Student: Which surface of the target does this binder cover? The target is bacterial 7,8-dihydroneopterin aldolase, an enzyme of folate synthesis, and the binder is a 90-residue helical minibinder.
Target sequence: MDTRDDIGHIRLSGITAIGHHGVLDSEKQNGQPFVVDVDLSVPLETRSDQLSDTVNYAVLAQGVVEEIQGEPVDLIETLAGRIADRCLAAAGTTPSVGQAVEVTVHKPHAPVGVTLSDVAIVIRRNRTCQ
Starting binder sequence: SEESLRRLRELLRAFEETASALERDPEDGALNERLWELFIELGARAAGDEEKFRMLERVVERVVEKAPQNANFLLFVIRRLKAALERARQ

Predicted complex (target, then binder):
């Protein structure tokens, strides 16, 4: 019997780093803080107590920071997509029934010209079986 | 630990000093970046630690008055840190 019958959610909240994404020259030059939340759905191994049998949370978080700090893009939708792909890749190569990720990218410093508390993009991406 | 709190106080002092410099020169990109870097480190240290969070929260109240262009970001993170502390108590 497969010990990975459970589908779980691994949630990383509030991953914050400075990035230079945006369409404005000032955004590309000066940067701004981005805050990212990840909800990764994966089969979980709960019986072995082995790090090699689960998603490494530190590697996942580091990958998100690397995407925020990477090559600038114009649209945060593009950044969110890159983060989603990075998170799914970090979930490994095990048969991926039920693997999915939800990525929220917040731009709380964005200059939008009206009073608001947050600008965010949410993307949901399922692992596509080949 | 007392060393951890001493370091936190040093960072809080630098954070508030950077905010005072921004009050005098609000569009300085290097000062904004330094403010963000200090705050990100302060937030990481305060996460899950109620005493450190309250120390940070008090300073942020003063900093948002000095550097209002940063208020949305600073308050966004503060609210999320506070909510996370409340969830951990249950």
């Amino acid at each position: 019997m497969d010990t990975r019958d459970d589908i779980g959610h691994i949630r990383l909240s509030g991953i914050t780093a400075i990035g230079h994404h945006g369409v404005l020259d000032s955004e590309k030059q000066n940067g701004q803080p981005f805050v990212v939340d990840v909800d990764l759905s994966v089969p979980l191994e709960t019986r072995s107590d082995q790090l090699s049998d689960t998603v490494n949370y530190a590697v996942l978080a580091q990958g998100v920071v690397e995407e925020i700090q990477g090559e600038p893009v114009d649209l945060i939708e593009t950044l969110a997509g890159r983060i989603a792909d990075r998170c799914l890749a970090a979930a490994g190569t095990t048969p991926s029934v039920g693997q999915a990720v939800e990525v929220t990218v917040h731009k709380p410093h964005a200059p939008v010209g009206v009073t608001l508390s947050d600008v965010a993009i949410v993307i949901r991406r399922n692992r596509t079986c080949q | 630990s007392e060393e951890s709190l001493r370091r936190l106080r040093e960072l809080l002092r630098a954070f508030e000093e950077t905010a005072s410099a921004l009050e005098r020169d609000p569009e300085d990109g290097a000062l904004n970046e330094r403010l963000w870097e200090l705050f990100i480190e302060l937030g990481a240290r305060a996460a899950g630690d109620e005493e450190k969070f309250r120390m940070l929260e008090r300073v942020v109240e003063r900093v948002v008055e000095k550097a209002p262009q940063n208020a949305n970001f600073l308050l966004f993170v503060i609210r999320r840190l506070k909510a996370a502390l409340e969830r951990a108590r249950q």

Tutor: It covers a patch of strands and the loops beside them. The middle is mostly nonpolar: the target's T16, A17, I18, P33 and V35, with P108 from a loop. Around it lie polar groups: S13, D37, H106 and H109. The binder uses two helices. From helix 2, W36 rests on I18, G31, Q32, P33 and H109, and I40 on T16, A17 and I18. From helix 4, F73 covers T16, P33 and P108, while F76 covers V35, H106, P108 and D118. R80 hydrogen-bonds to S13 and forms a salt bridge with D37. N70 hydrogen-bonds to H109, N72's side chain to the backbone of L116, and Q69's backbone to H109.

Every effect we discuss rests on how a structure prediction model rates the interface; poses and outcomes alike are computed, not measured.

Student: Take E33L/E37R/F76W on the parent sequence. The first two edits are on helix 2, the third on helix 4. What happens?

Tutor: The modelled interaction gets weaker. Binder L33 now rests on the target's I18, which E33 only grazed, and R37 still just grazes it. W76 keeps all four of F76's contacts, but nearby F73 loses T16. Tryptophan is bulkier than phenylalanine, so crowding may contribute, though three edits together can't be separated. The parent sequence stays.

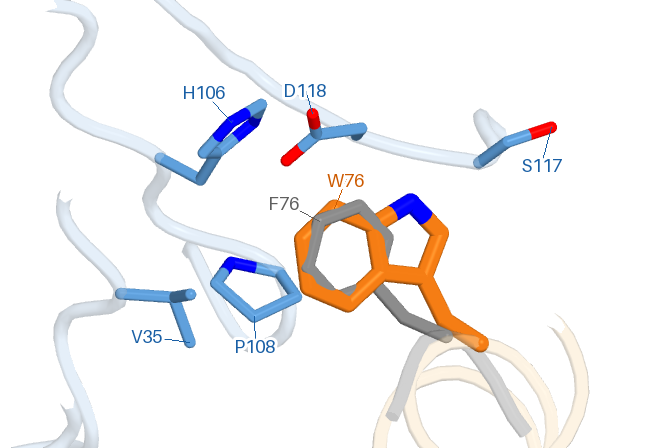
Close-up of F76W, with the old side chain gray, the new one orange and target residues including V35, H106 and P108 blue. Only one of the repeated predictions is pictured each time, with dashes for its possible hydrogen bonds; a bond that most other predictions lack is treated as absent in the text.

Student: Now E37M/N72Y, one edit on each contacting helix. N72 is the side chain that bonds to L116's backbone. How does this mutant do?

Tutor: It gets much weaker in the model, which no longer places the binder with any confidence, so there are no new contacts to read. Tyrosine is far larger than asparagine and may not fit where N72 sat, but E37M came along and could share the blame. Neither edit is kept.

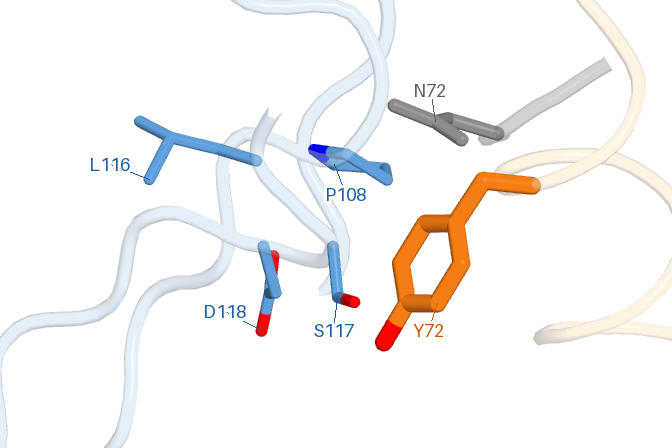
Close-up of N72Y beside the target's P108, L116, S117 and D118.

Student: What about R80H alone, at the helix 4 position that reaches the target's S13 and D37?

Tutor: Again the modelled interaction gets much weaker, and the predicted placement is lost. This edit stands alone, so the effect belongs to it. Arginine is reliably positive and pairs with negative D37; histidine is shorter and mostly neutral at ordinary pH, so the likely cause is the lost charge pairing. R80 remains.

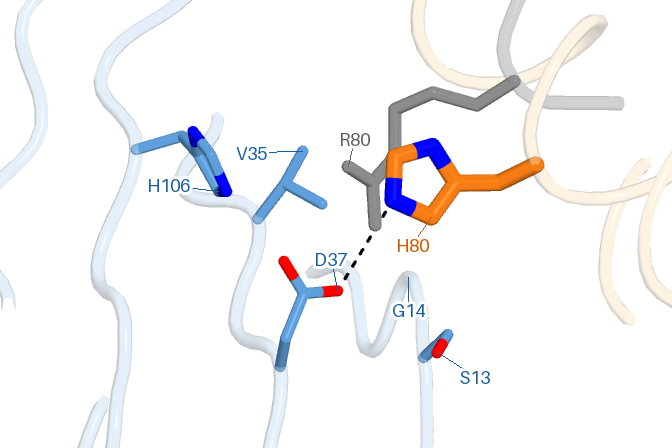
Close-up of R80H near the target's S13, G14, V35, D37 and H106.

Student: Next is N72Q/F73L/F76L, three neighbouring contact positions on helix 4.

Tutor: Much weaker, by prediction, with no trustworthy pose. N72 had its hydrogen bond to L116's backbone, and the two phenylalanines covered the nonpolar patch from T16 to P108. Changing all three at once probably disturbs too much of the interface, but this mutant can't say which edit matters most. The parent sequence is unchanged.

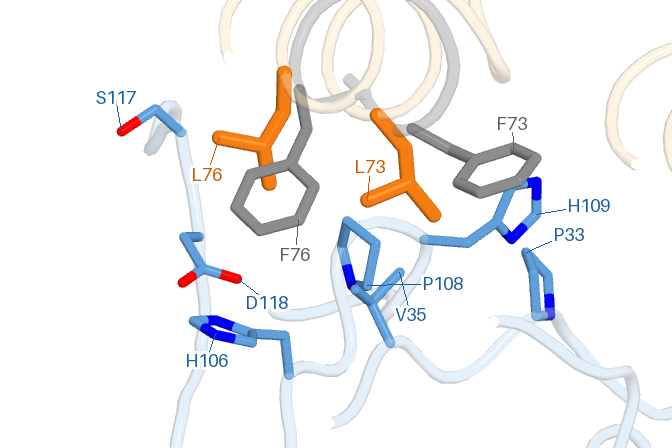
Close-up of F73L and F76L, laid onto the earlier design's pose, near the target's P33, V35, H106 and P108.

Student: G29P sits near the start of helix 2, where the glycine has no steady contact with the target. Does it matter?

Tutor: It does: the modelled interaction gets stronger. P29 now rests against the target's N30. Glycine has no side chain, so proline probably helps by offering a surface where there was none. G29P joins the parent sequence.

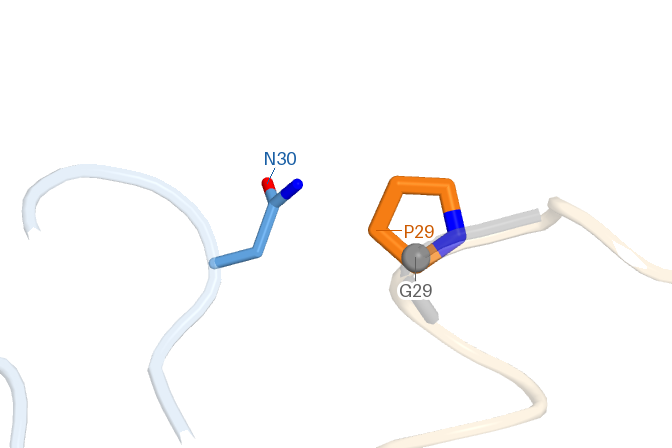
Close-up of G29P beside the target's N30.

Student: With P29 in place, consider L75E/I78V/R87A. All three are on helix 4, and none steadily touches the target.

Tutor: The modelled interaction gets stronger again, yet none of the new side chains touches the target either. The one change seen is elsewhere: N72's hydrogen bond to the backbone of L116, missing from the previous model, is back. The contacts don't explain how these edits would bring that about, nor which of them counts. All three are carried forward.

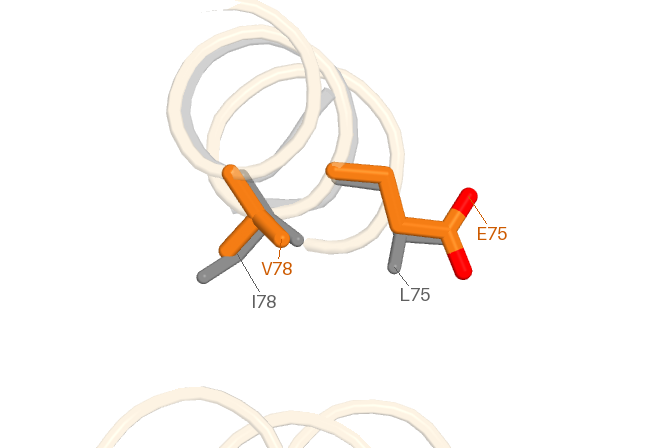
Close-up of L75E and I78V on the binder, with no target residue near enough to be drawn.

Student: F73Y/F76L/R80M changes three contact residues on helix 4. What does the model make of it?

Tutor: The interaction gets much weaker, and the binder has no dependable position. F73Y adds a polar hydroxyl, F76L removes a ring, and R80M removes the positive charge facing D37. Since R80H alone did about as badly, losing that charge may be enough, but this mutant doesn't isolate it. None of the three is adopted.

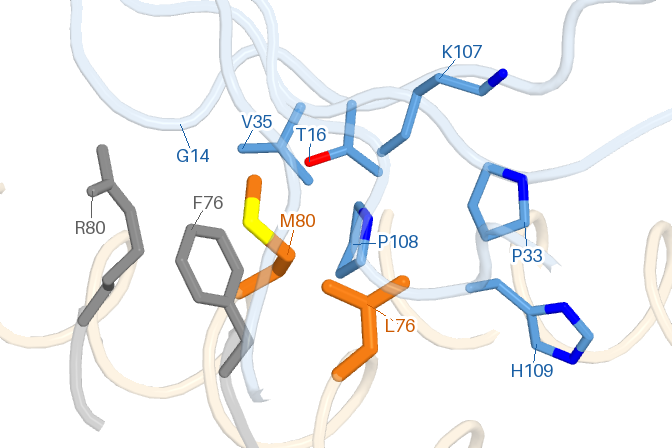
Close-up of F76L and R80M, laid onto the earlier design's pose, near target residues including G14, V35 and P108.

Student: And W36M by itself, on helix 2?

Tutor: This edit makes the modelled interaction much weaker. W36 touched the target's I18, G31, Q32, P33 and H109; M36 keeps only Q32 and P33. Methionine is smaller and has no aromatic ring, so it probably covers too little of this patch. As a single edit, it points plainly at the tryptophan, which stays.

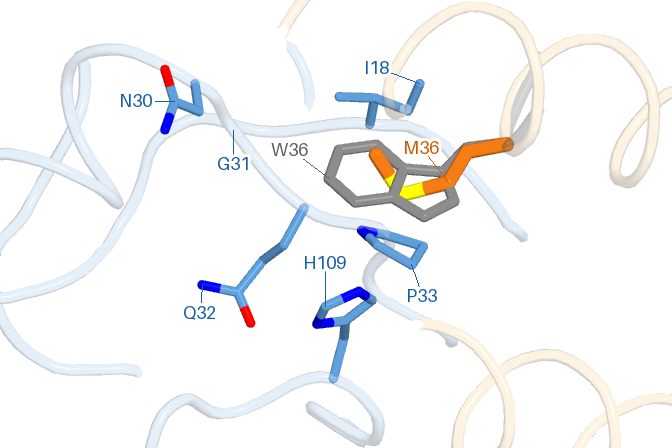
Close-up of W36M near the target's I18, G31, Q32, P33 and H109.

Student: Suppose W36M comes with E75L, which restores the leucine that helix 4 had at the start.

Tutor: It is still much weaker in the model, and now without a confident placement. Position 75 had no steady target contact as glutamate, so the likelier cause is once more the loss of the large W36 ring. E75L does not rescue it, and the parent sequence keeps both W36 and E75.

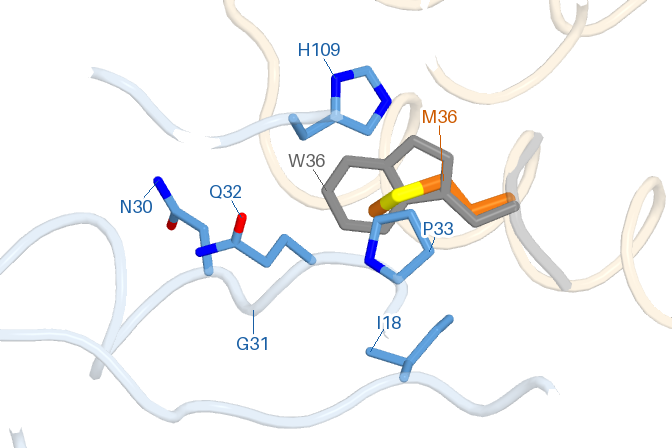
Close-up of W36M, from the mutant that also carries E75L, near the target's I18, Q32, P33 and H109.

Student: T18V/E33Y pairs helix 1, away from the target, with helix 2, where E33 only grazes I18.

Tutor: Here the modelled interaction gets stronger. Y33 settles on the target's I18, while V18 touches nothing on the target. A tyrosine ring suits a nonpolar isoleucine better than a charged glutamate does, so E33Y is the natural candidate, though T18V was never tested apart from it. Both enter the parent sequence.

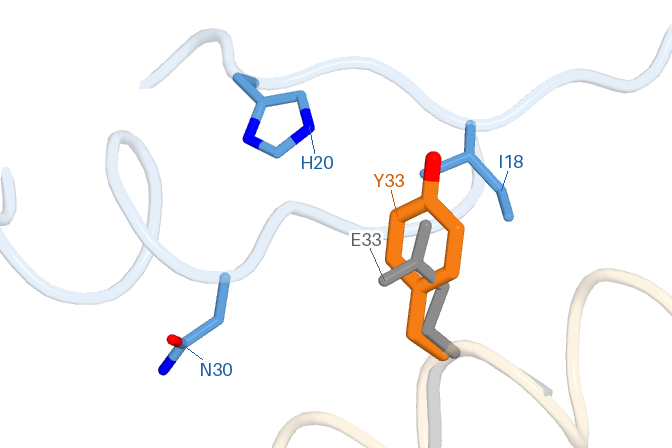
Close-up of E33Y near the target's I18, H20 and N30.

Student: Now N72Q/R80M on helix 4. In the current model, N72 bonds to the backbone of P108 rather than L116.

Tutor: That mutant gets much weaker. Q72 still finds a hydrogen bond, to the backbone of L116, and M80 rests on G14 and V35. What disappears is R80's hydrogen bond to S13 and its salt bridge with D37. Methionine carries no charge to answer the aspartate, which probably accounts for much of the loss, although N72Q may add to it. Neither edit stays.

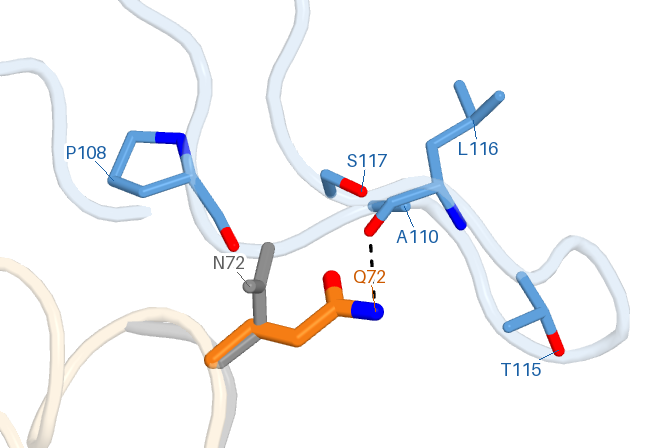
Close-up of N72Q near the target's P108, A110, T115, L116 and S117.

Student: Could an aromatic side chain serve at that position instead, as in R80F alone?

Tutor: No, the modelled interaction gets much weaker, and the pose is no longer reliable. Phenylalanine is large but uncharged, so it can't replace the salt bridge with the target's D37. That fits the other replacements seen here, and R80 is retained.

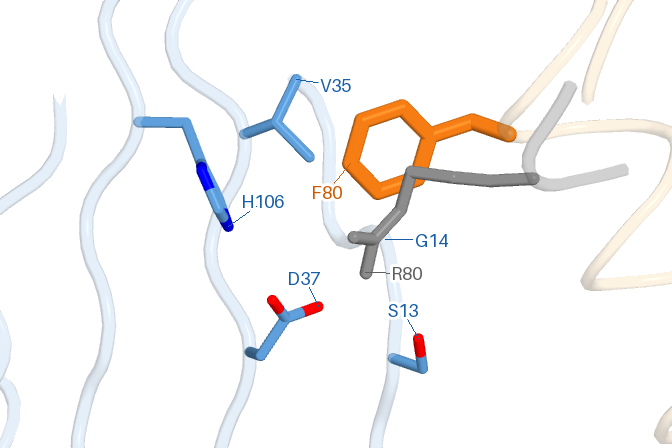
Close-up of R80F, laid onto the earlier design's pose, near the target's S13, G14, V35, D37 and H106.

Student: S20D puts a negative charge on helix 1. Does the target notice?

Tutor: Hardly: the modelled interaction stays about the same. Neither S20 nor D20 has a steady target contact, so there is probably little for the charge to act on. The parent sequence stands.

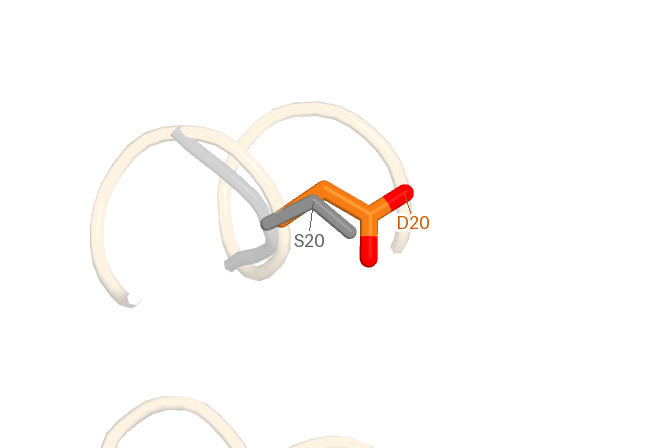
Close-up of S20D on the binder, with no target residue near enough to be drawn.

Student: What of G43A/R58P/F76L? Only position 76 touches the target; the others are on helices 2 and 3.

Tutor: The strength is about the same in the model. L76 keeps F76's contacts with V35, H106 and P108. Nearby, N72 gains contact with P108, F73 with V35, and R80 a hydrogen bond to H106. Leucine is also nonpolar, which may be enough here, though the other edits could mask a small effect. None is carried forward.

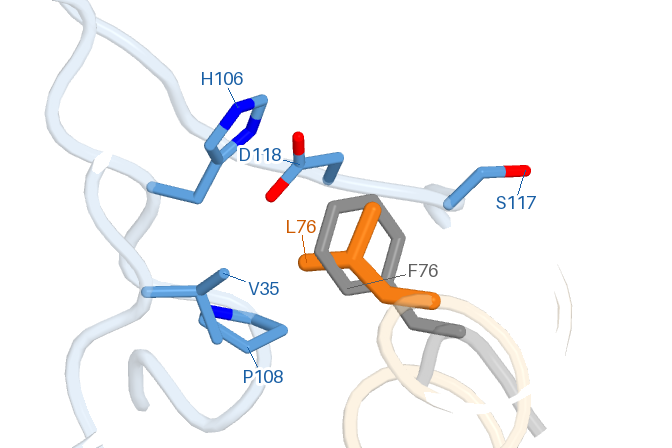
Close-up of F76L, from the mutant with G43A and R58P, near the target's V35, H106, P108 and D118.

Student: And L8F, on helix 1?

Tutor: No real change in the modelled interaction. Neither side chain steadily touches the target, so the larger ring probably has nothing there to cover. L8 remains.

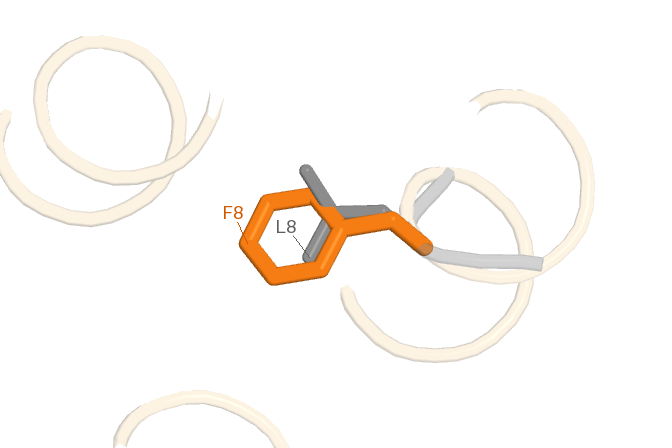
Close-up of L8F on the binder, with no target residue near enough to be drawn.

Student: E61R/F76L brings the leucine back, this time with a charge reversal on helix 3.

Tutor: It comes out about even with the parent sequence. L76 again holds V35, H106 and P108, F73 again reaches V35, and R80 again bonds to H106. R61 touches nothing on the target. This supports the idea that a nonpolar leucine can stand in for F76. Still, the parent sequence is kept.

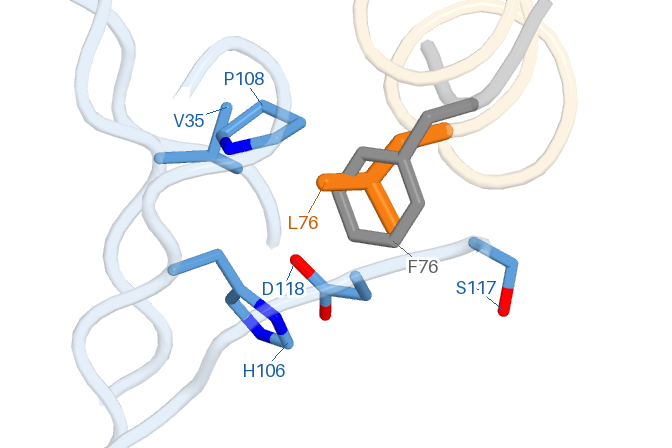
Close-up of F76L, from the mutant with E61R, near the target's V35, H106, P108 and D118.

Student: Last, Y33L/E37R/F73M, with two edits on helix 2 and one on helix 4.

Tutor: The modelled interaction gets much weaker. L33 and R37 both rest on I18, so that contact survives. M73 keeps P33 and P108 and picks up H109, but loses T16. Methionine lacks phenylalanine's ring, which makes F73M a suspect, but the three edits aren't separated. The parent sequence remains as it was.

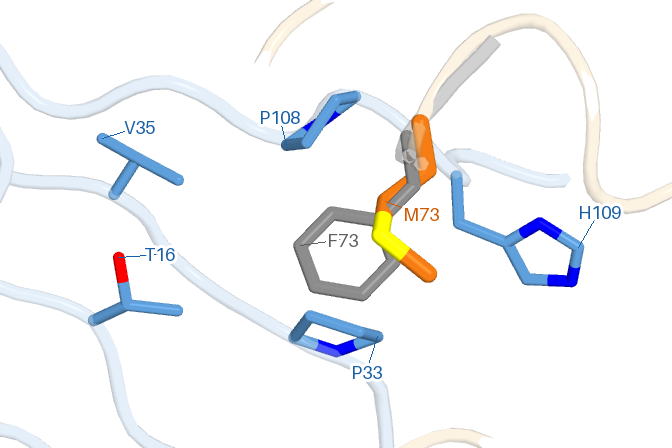
Close-up of F73M near the target's T16, P33, V35, P108 and H109.

Student: So which design is best overall?

Tutor: The parent sequence carrying G29P, L75E, I78V, R87A, T18V and E33Y. Its modelled interaction is much stronger than the starting design's, and its predicted pose is confident.
Final binder sequence: SEESLRRLRELLRAFEEVASALERDPEDPALNYRLWELFIELGARAAGDEEKFRMLERVVERVVEKAPQNANFLEFVVRRLKAALEAARQ

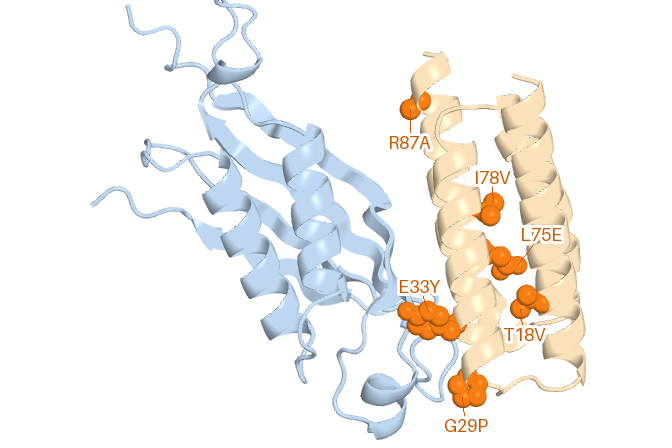
The whole final complex, with the target pale blue, the binder pale orange and the side chains that differ from the start as orange spheres.

Student: What does this target want from a binder, then?

Tutor: The predictions favor a positive arginine at position 80, facing D37 and S13; histidine and phenylalanine each fail there alone, and methionine fails in company. They favor a broad tryptophan at 36, over I18, P33 and H109, and advise against shrinking it to methionine. At 73, keep phenylalanine on T16, P33 and P108: leucine, tyrosine and methionine all appear in much weaker mutants, though always with other edits. The same caution covers N72, whose side chain bonds to loop backbone; tyrosine and glutamine there were never tested alone.

Position 76 needs a nonpolar side chain, and phenylalanine or leucine will do; tryptophan appears only in a weaker mutant with other edits. At the edge of helix 2, the predictions favor proline at 29 against N30 and, probably, tyrosine at 33 on I18. Away from the interface, some edits change nothing, while the helix 4 trio helps for reasons the contacts don't show.